# Mutations in a minibinder against a Strongyloidea C-type lectin domain-containing protein

The target is a C-type lectin domain-containing protein from Strongyloidea, possibly a single domain of it.

Target sequence: MFAADSMDEWNEVMSFTPLYFWAWTGIVQEEATDAPYVKGGQLDASKVNWLVKTSSSLANGWSVASKCAAYYNMDLIASNYVYFYPCSYQYYSICEKDLGRR

Starting binder sequence: QDLEVYLYDDGDGASPPRDIDPDKPFSVLLVDDDGPMLLRFSPIEDGYRLIMIPRAPADESVEISPEIERRALEIIDEIRAQ

This is the structural model for those sequences.
């Protein structure tokens, strides 16, 4: 599973996601009182373009039924947004692996 | 089932150049029994970083299988042989 370590990495990888579709970001929030975080990555999840700018997870769709955040690609970084959705939705996932020298 | 491989540079156009530079990032559309899957190859110091974008639930552990890894290495070899 992709897990961003920087905003530069985030912007590069999210640019590959299909236009006008949601893609899983690796951002999760386990409990209502937790902060969202990039599972397995070092990127501060508060830095991404949440749909509601006040950064409240509840205002951005978090609930016990919607603990995973997805990115919607409108081909404009300022309009592309992150929002919480049910983790069972079959959105695009991002998987990465380092391949050896060849 | 036959595997279709579409090679393209995801630059500015819908019809990227046919000459893929293996020392720069490139993308391939891999089509198998479960449908199309986008593979992105990004050169790193000692190989490539492969990015695969399948559809899946967020809580499902989707990993790049040994089969996909083998196909990705074959694609790299084919591009470098050109």
């Amino acid at each position: 599973m992709f897990a961003a370590d920087s905003m530069d990495e985030w912007n590069e990888v999210m640019s590959f996601t299909p236009l006008y579709f949601w893609a899983w970001t690796g951002i999760v929030q386990e409990e209502a009182t937790d902060a969202p975080y990039v599972k397995g990555g070092q990127l501060d999840a508060s830095k991404v373009n949440w749909l509601v700018k006040t950064s409240s997870s509840l205002a951005n769709g978090w609930s016990v039924a919607s603990k995973c955040a997805a990115y919607y690609n409108m081909d404009l970084i300022a309009s592309n947004y992150v929002y919480f959705y049910p983790c069972s939705y079959q959105y695009y996932s991002i998987c990465e692996k380092d391949l050896g020298r060849r | 089932q036959d595997l279709e491989v579409y090679l393209y540079d995801d630059g500015d156009g819908a019809s990227p150049p046919r000459d893929i530079d293996p020392d720069k990032p490139f993308s391939v559309l891999l089509v198998d029994d479960d449908g199309p899957m986008l593979l992105r190859f990004s050169p790193i110091e000692d190989g490539y970083r492969l990015i695969m974008i399948p559809r899946a639930p967020a809580d499902e552990s989707v990993e790049i299988s040994p089969e996909i890894e083998r196909r990705a290495l074959e694609i790299i070899d084919e591009i470098r042989a050109q």

All structures and binding effects here are model predictions, and experiments might show otherwise.

## The pairing strand and its flanking loops

The binder mutations Leu50Gln and Ala58Trp are together predicted to be harmful, so the starting sequence remains the working design. Leu50, in the binder's fourth strand, pairs backbone to backbone with target Lys97 and rests on Leu99, while Ala58, in the following loop, nestles against target Trp24, Cys68 and Cys87. The mutant cannot be placed reliably on the target. Glutamine may spoil a hydrophobic contact, or tryptophan may overfill a small site.

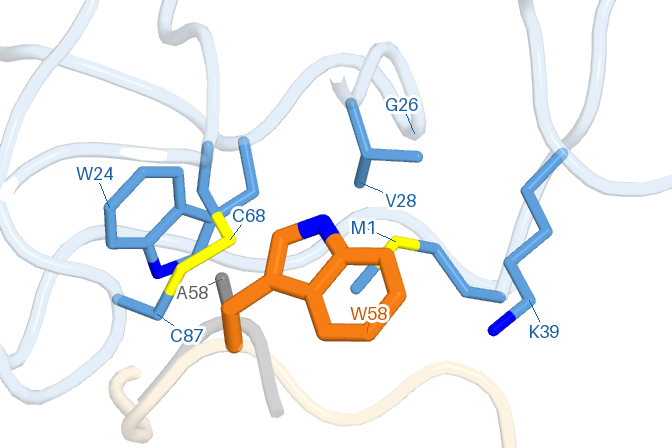
Ala58Trp near target Trp24, Cys68 and Cys87, with the old side chain in gray, the new one in orange and target residues in blue. In every panel, a dashed line is a polar contact in that particular model; the description keeps to bonds found in a majority of the models.

Ile44Arg with Arg55Lys leaves computed binding about the same, and neither is kept. Loop residue 44 loses its contact with target Asp98, and the salt bridge from binder Arg49 to that aspartate also disappears. On the strand, Lys55 lies against target Tyr91 and Tyr92, where arginine packed only against Tyr92. These changes may be minor, or they may offset each other.

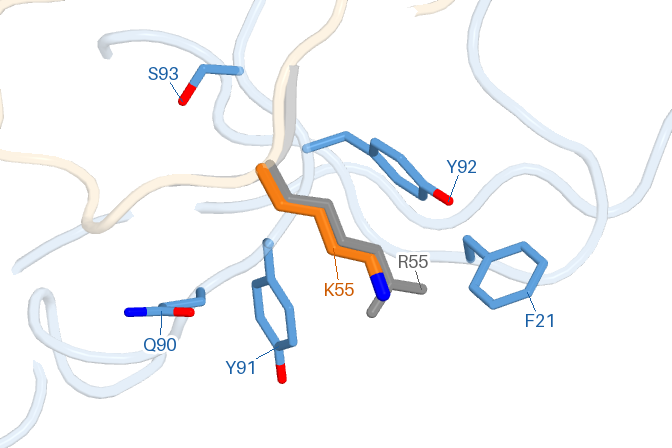
Arg55Lys beside target Gln90, Tyr91 and Tyr92.

Arg55Ile alone is predicted to be harmless, but brings no gain and is dropped. Isoleucine extends the contact from target Tyr92 to Gln90 and Tyr91, while binder Arg80 comes near the like-charged target Arg101. Position 55 apparently does not need a positive charge.

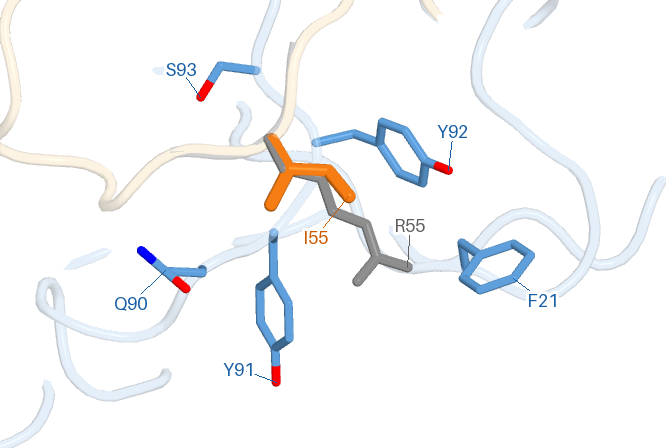
Arg55Ile with target Phe21 and Gln90 through Ser93.

With Met52Glu and Pro54Phe, computed binding goes down sharply, and the mutant is discarded. Both original residues pair with the target strand through their backbones, Met52 with Cys95 and Pro54 with Ser93, and both pack against Cys95. No dependable bound structure emerges for the mutant. A carboxylate at a nonpolar contact and a bulky ring in place of proline are both plausible causes.

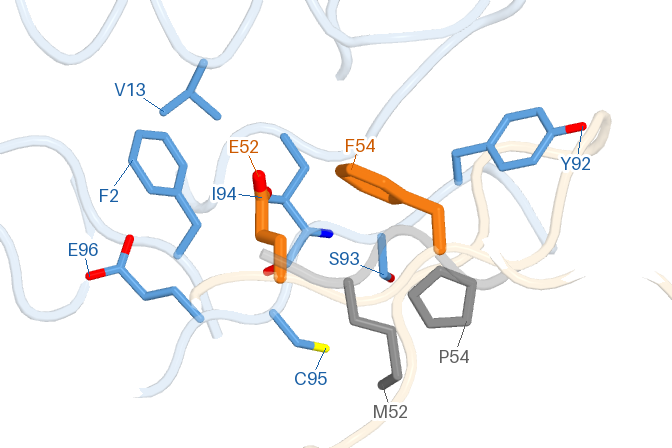
Met52Glu and Pro54Phe, laid onto the earlier design's pose, near target Ser93, Ile94 and Cys95.

Val62Ala is predicted to be helpful and enters the working design. In the loop after the pairing strand, valine sat against target Cys95, whereas alanine only grazes Ser93 and Cys95. Elsewhere, binder Leu38 reaches target Phe16 and binder Arg40 gains a salt bridge to Glu12, while binder Ile51, Pro54 and Arg55 lose contacts. The smaller side chain may let the binder settle differently.

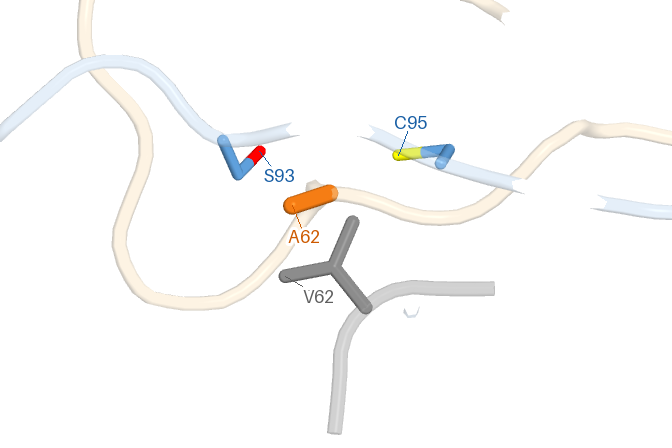
Val62Ala next to target Ser93 and Cys95.

## The helix and the strand near target Tyr92

The mutant carrying Arg55Leu and Leu73Tyr ranks higher, and both mutations are carried forward. Leu55 packs against target Tyr92, which arginine by now only brushed. In the binder's helix, Tyr73 keeps the contact with target Leu99, adds one with Arg102 and hydrogen-bonds to the Gly100 backbone. Binder Glu45 also gains a backbone hydrogen bond to target Arg101. A ring with a polar tip seems suited to this partly polar site, although neither mutation is tested alone.

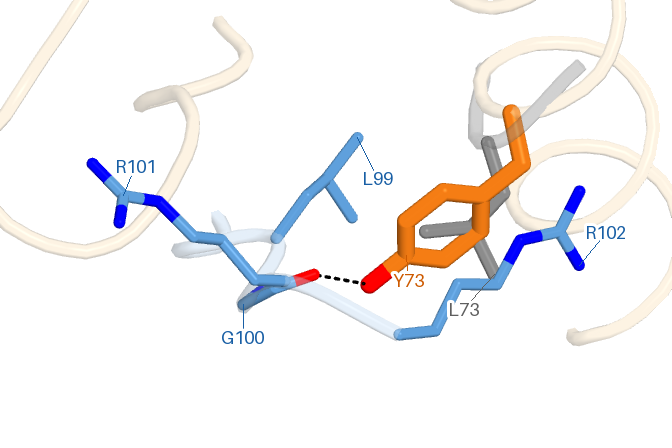
Leu73Tyr alongside target Leu99, Gly100, Arg101 and Arg102.

Combining Leu55Arg, Glu60Gly and Tyr73Leu is computed to be strongly unfavorable, so the working design stands. The hydrogen bonds to target Gly100 and Arg101 vanish, although Arg55 forms one to target Tyr92 and the strand regains others. Loop residue 60, previously without a stable contact, just reaches target Met1. Undoing the preceding pair probably explains some of the drop, and glycine may add a cost by loosening the loop.

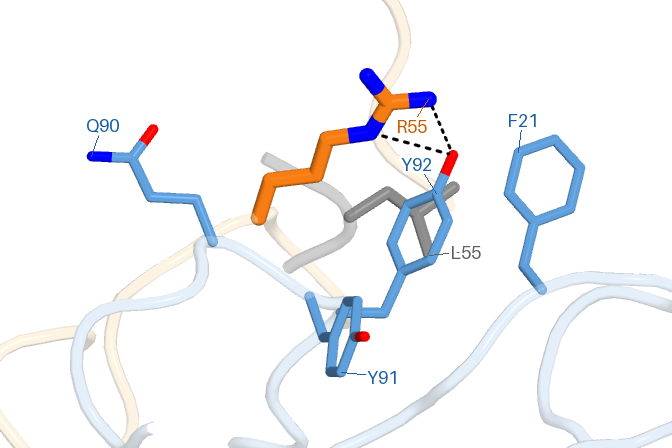
Leu55Arg near target Tyr91 and Tyr92, with the old binder laid onto the new pose.

## The strand near target Phe16

Ser15Thr together with Ile53Met ranks lower and is not retained. Binder loop residue 15 makes no lasting target contact in either form. Ile53, on the pairing strand, fits among target Phe16, Thr17, Pro18, Tyr92 and Ile94, but methionine holds only Thr17 and Pro18 of this largely hydrophobic patch. The hydrogen bond from binder Glu45 to target Arg101 is also lost.

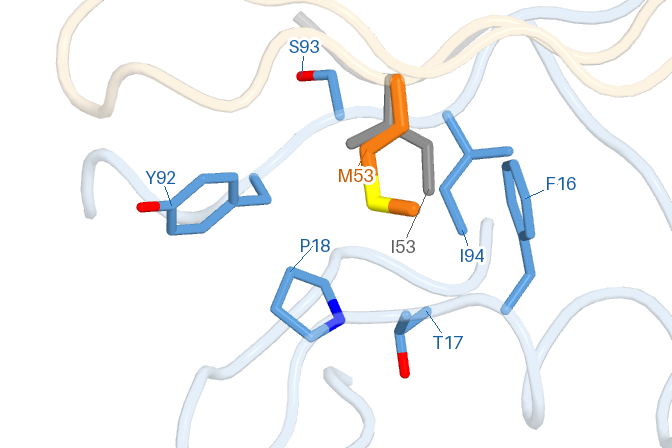
Ile53Met among target Phe16, Thr17, Pro18, Tyr92 and Ile94.

Ile53Met by itself is also predicted to be harmful and is set aside, showing that Ser15Thr is not needed for a loss. Methionine touches target Thr17, Pro18, Phe21 and Tyr92 but again gives up Phe16 and Ile94. In this setting, the branched isoleucine appears to fill the patch better than the more flexible methionine.

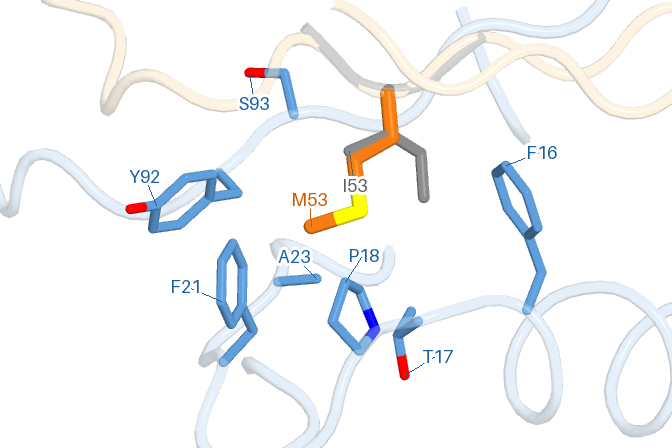
Ile53Met with target Phe16, Thr17, Pro18, Phe21 and Tyr92.

When Asp9Glu, Ile53Met and Pro54Arg are made together, computed binding goes up, and all three join the working design. Binder loop residue 9 stays out of steady contact. Met53 now retains target Phe16, Thr17 and Ile94, while binder Leu38 shifts from Phe16 to Pro18. Arg54 forms a backbone hydrogen bond with target Ser93, which proline only skimmed. Proline lacks a backbone NH, so replacing it may improve strand pairing and reposition methionine, but no mutant isolates that effect.

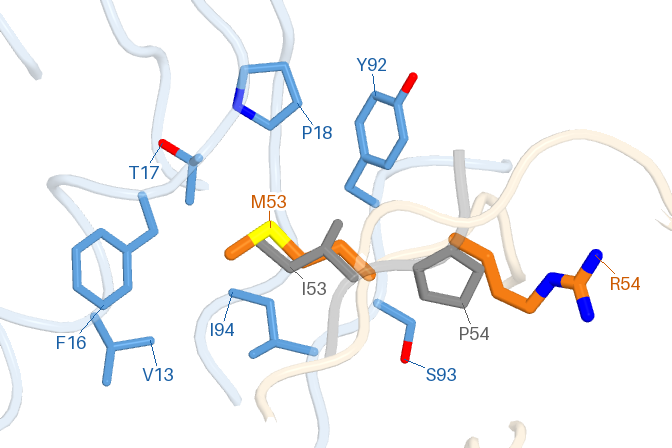
Ile53Met and Pro54Arg beside target Phe16, Thr17, Ser93 and Ile94.

Leu3Val is computed to be neutral and is left out. Leu3, in a loop near the binder's N terminus, makes only glancing contact with target Phe16, so the shorter valine probably gives up little by losing it.

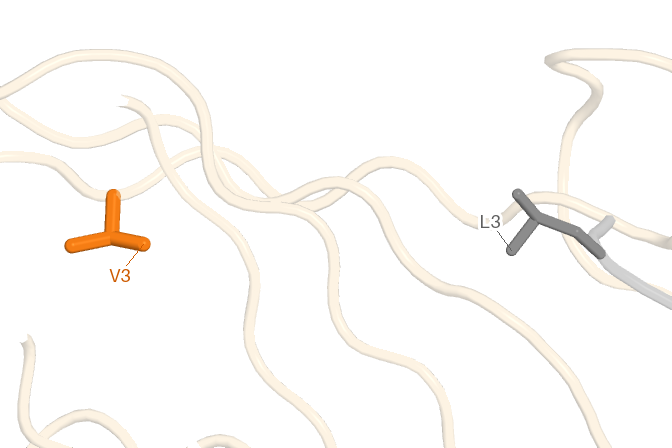
Leu3Val, with the old binder laid onto the new pose and no target residue close enough to draw.

## The loops, helix and strand end

The Glu60Val and Ala62Arg mutant ranks level with the working design, which is unchanged. In the binder loop, Val60 gains a faint contact with target Ser93. Arg62 merely brushes Cys95, where alanine also grazed Met1 and Ser93. Neither new side chain seems to find a firm partner.

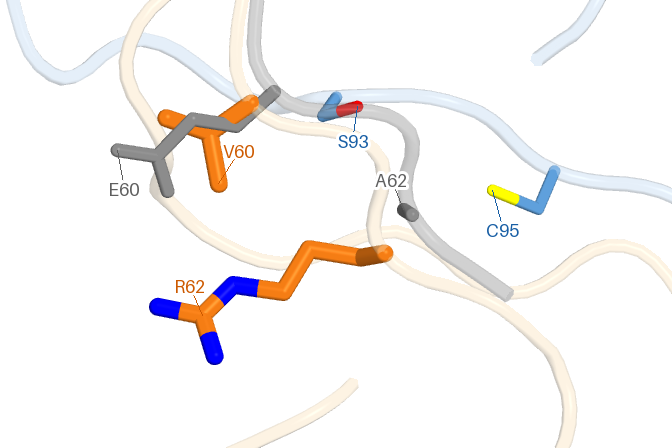
Glu60Val and Ala62Arg near target Ser93 and Cys95.

Glu63Asn makes no appreciable difference to computed binding and is not adopted. This loop residue only skims target Cys95 before and after, suggesting that its charge contributes little.

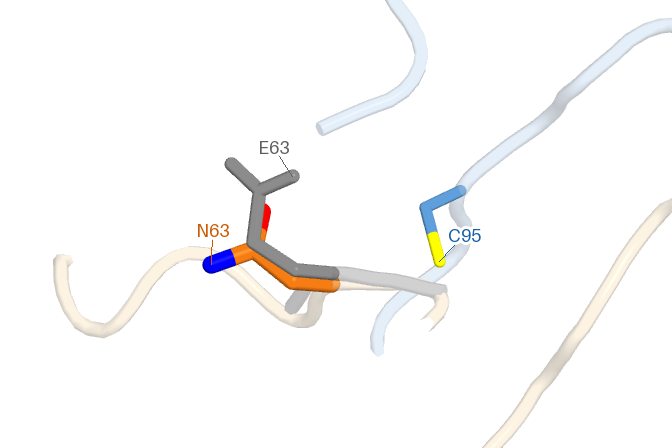
Glu63Asn beside target Cys95.

In the binder's helix, Glu69Gln is predicted to be harmless, though it is not carried forward. The salt bridge to target Lys97 becomes a hydrogen bond, packing against Leu99 persists, and binder Ser61 picks up target Met1. A neutral polar partner for the lysine appears sufficient.

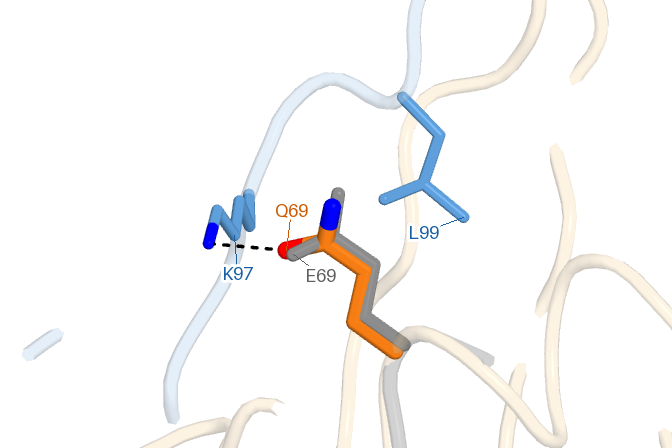
Glu69Gln with target Lys97 and Leu99.

Leu55Pro ranks about the same, and leucine stays. Proline keeps contact with target Gln90 and Tyr92 but lets go of Tyr91. Although proline often disrupts strands, it may be tolerated here because the backbone pairing runs through the neighboring binder residues 54 and 56.

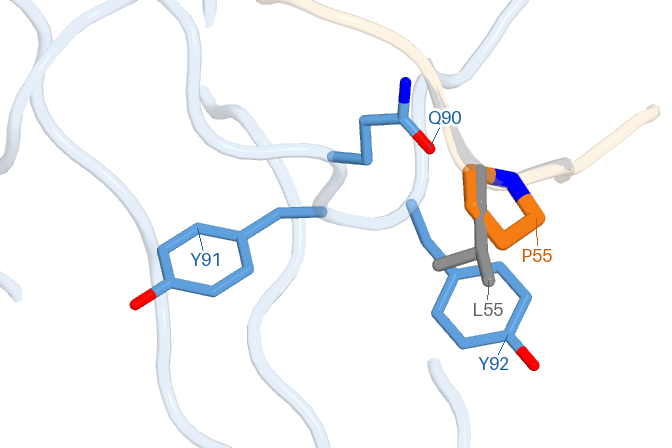
Leu55Pro next to target Gln90, Tyr91 and Tyr92.

Computed binding holds steady with Asp77Glu, which is not kept. This helix position has no persistent target contact with either acid, consistent with the extra length having little effect.

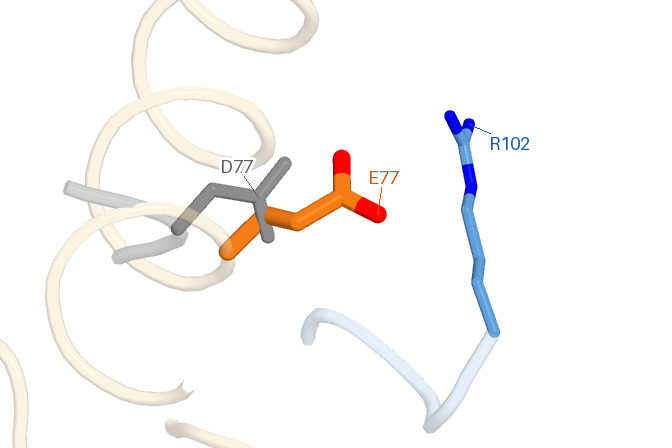
Asp77Glu and target Arg102.

Asp46Glu is computed to be neutral, leaving the working design as it is. The backbone hydrogen bond from this loop residue to target Arg101 gives way to light contact with Leu99, Gly100 and Arg101. That bond, near the end of the target chain, may therefore be dispensable.

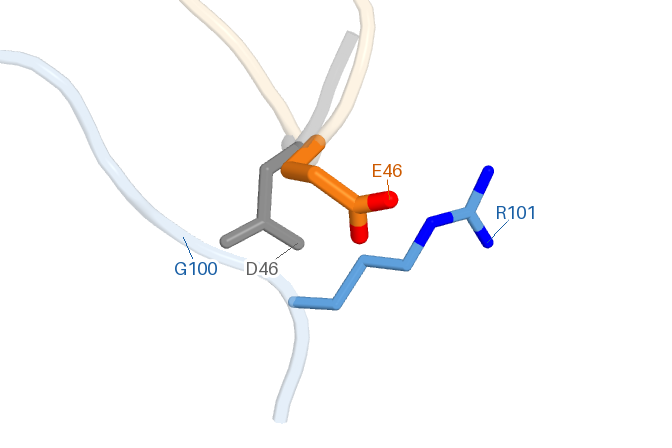
Asp46Glu near target Gly100 and Arg101.

Ser61Pro is computed to be favorable and becomes part of the working design. Serine had no stable partner on the target, whereas proline rests against Met1. In the same binder loop, Asp59 gains contact with target Cys87, and Ala62 makes a backbone hydrogen bond to Ser93. Proline restricts backbone motion and may hold the loop in a shape that fits this surface.

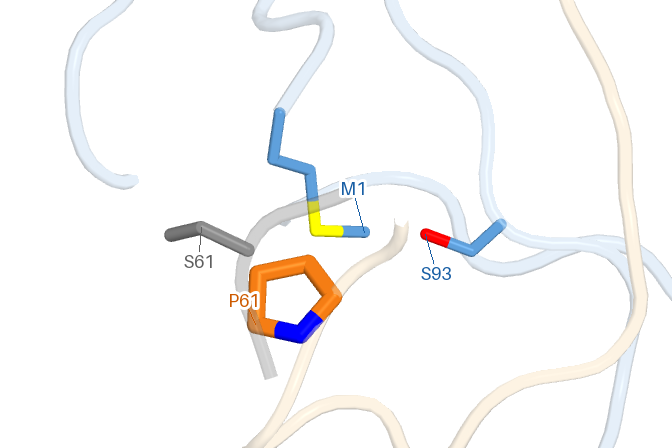
Ser61Pro with target Met1 and Ser93.

Met53Leu, Ala56Ser and Asp59Arg together rank far lower and are rejected. Leu53 keeps target Phe16 and Thr17 but trades Ile94 for Pro18 and Tyr92. Ser56 loses alanine's backbone hydrogen bonds to target Trp24 and Tyr91 and only brushes Tyr92. Arg59 leaves target Cys87 for a faint contact with Gln90. The strand end and adjoining loop seem to loosen, though the loss cannot be assigned to one mutation.

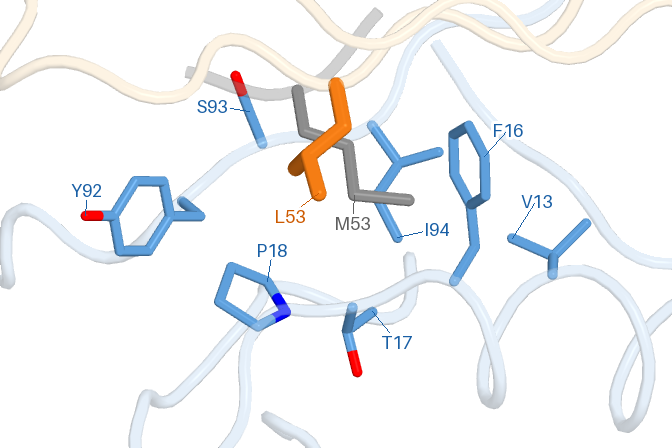
Met53Leu among target Phe16, Thr17, Pro18, Tyr92 and Ile94.

## The whole interface

The best design carries Asp9Glu, Ile53Met, Pro54Arg, Arg55Leu, Ser61Pro, Val62Ala and Leu73Tyr. It ranks far above the start in predicted binding, and its interface is modelled with confidence.

Final binder sequence: QDLEVYLYEDGDGASPPRDIDPDKPFSVLLVDDDGPMLLRFSPIEDGYRLIMMRLAPADEPAEISPEIERRAYEIIDEIRAQ

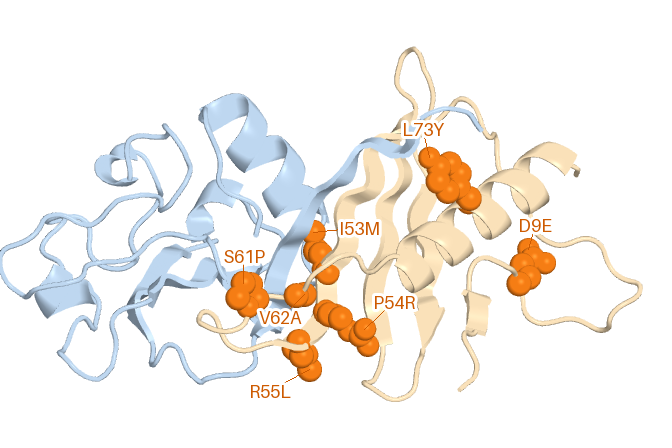
The final complex, with the target in pale blue, the binder in pale orange and side chains that differ from the start as orange spheres.

The predictions favor a binder strand that pairs with target Tyr91 through Leu99, using the backbones of binder residues 48, 50, 52, 54 and 56. Hydrophobic side chains accompany the pairing: Leu50 against target Leu99, Ile51 against Phe16, Met52 against Cys95, and residue 53 against Phe16 and Ile94. Methionine at 53 is favored only in the combination that also replaces Pro54, and is otherwise predicted to be worse than isoleucine.

Beyond the strand, the favored binder has compact residues at 56 and 58 near target Trp24, proline at 61 against Met1, and alanine rather than valine at 62. Tyrosine at 73, introduced with Leu55, supplies both packing and a hydrogen bond around target Gly100. Binder position 55 accepts varied side chains, position 69 accepts glutamate or glutamine opposite target Lys97, and conservative changes at the periphery offer little.

The predictions argue against the combinations that put polar or charged residues at binder positions 50 or 52 alongside large aromatics at 58 or 54. They also disfavor those that release the backbone hydrogen bonds of Ala56, or that remove Leu55 and Tyr73 while placing glycine at 60.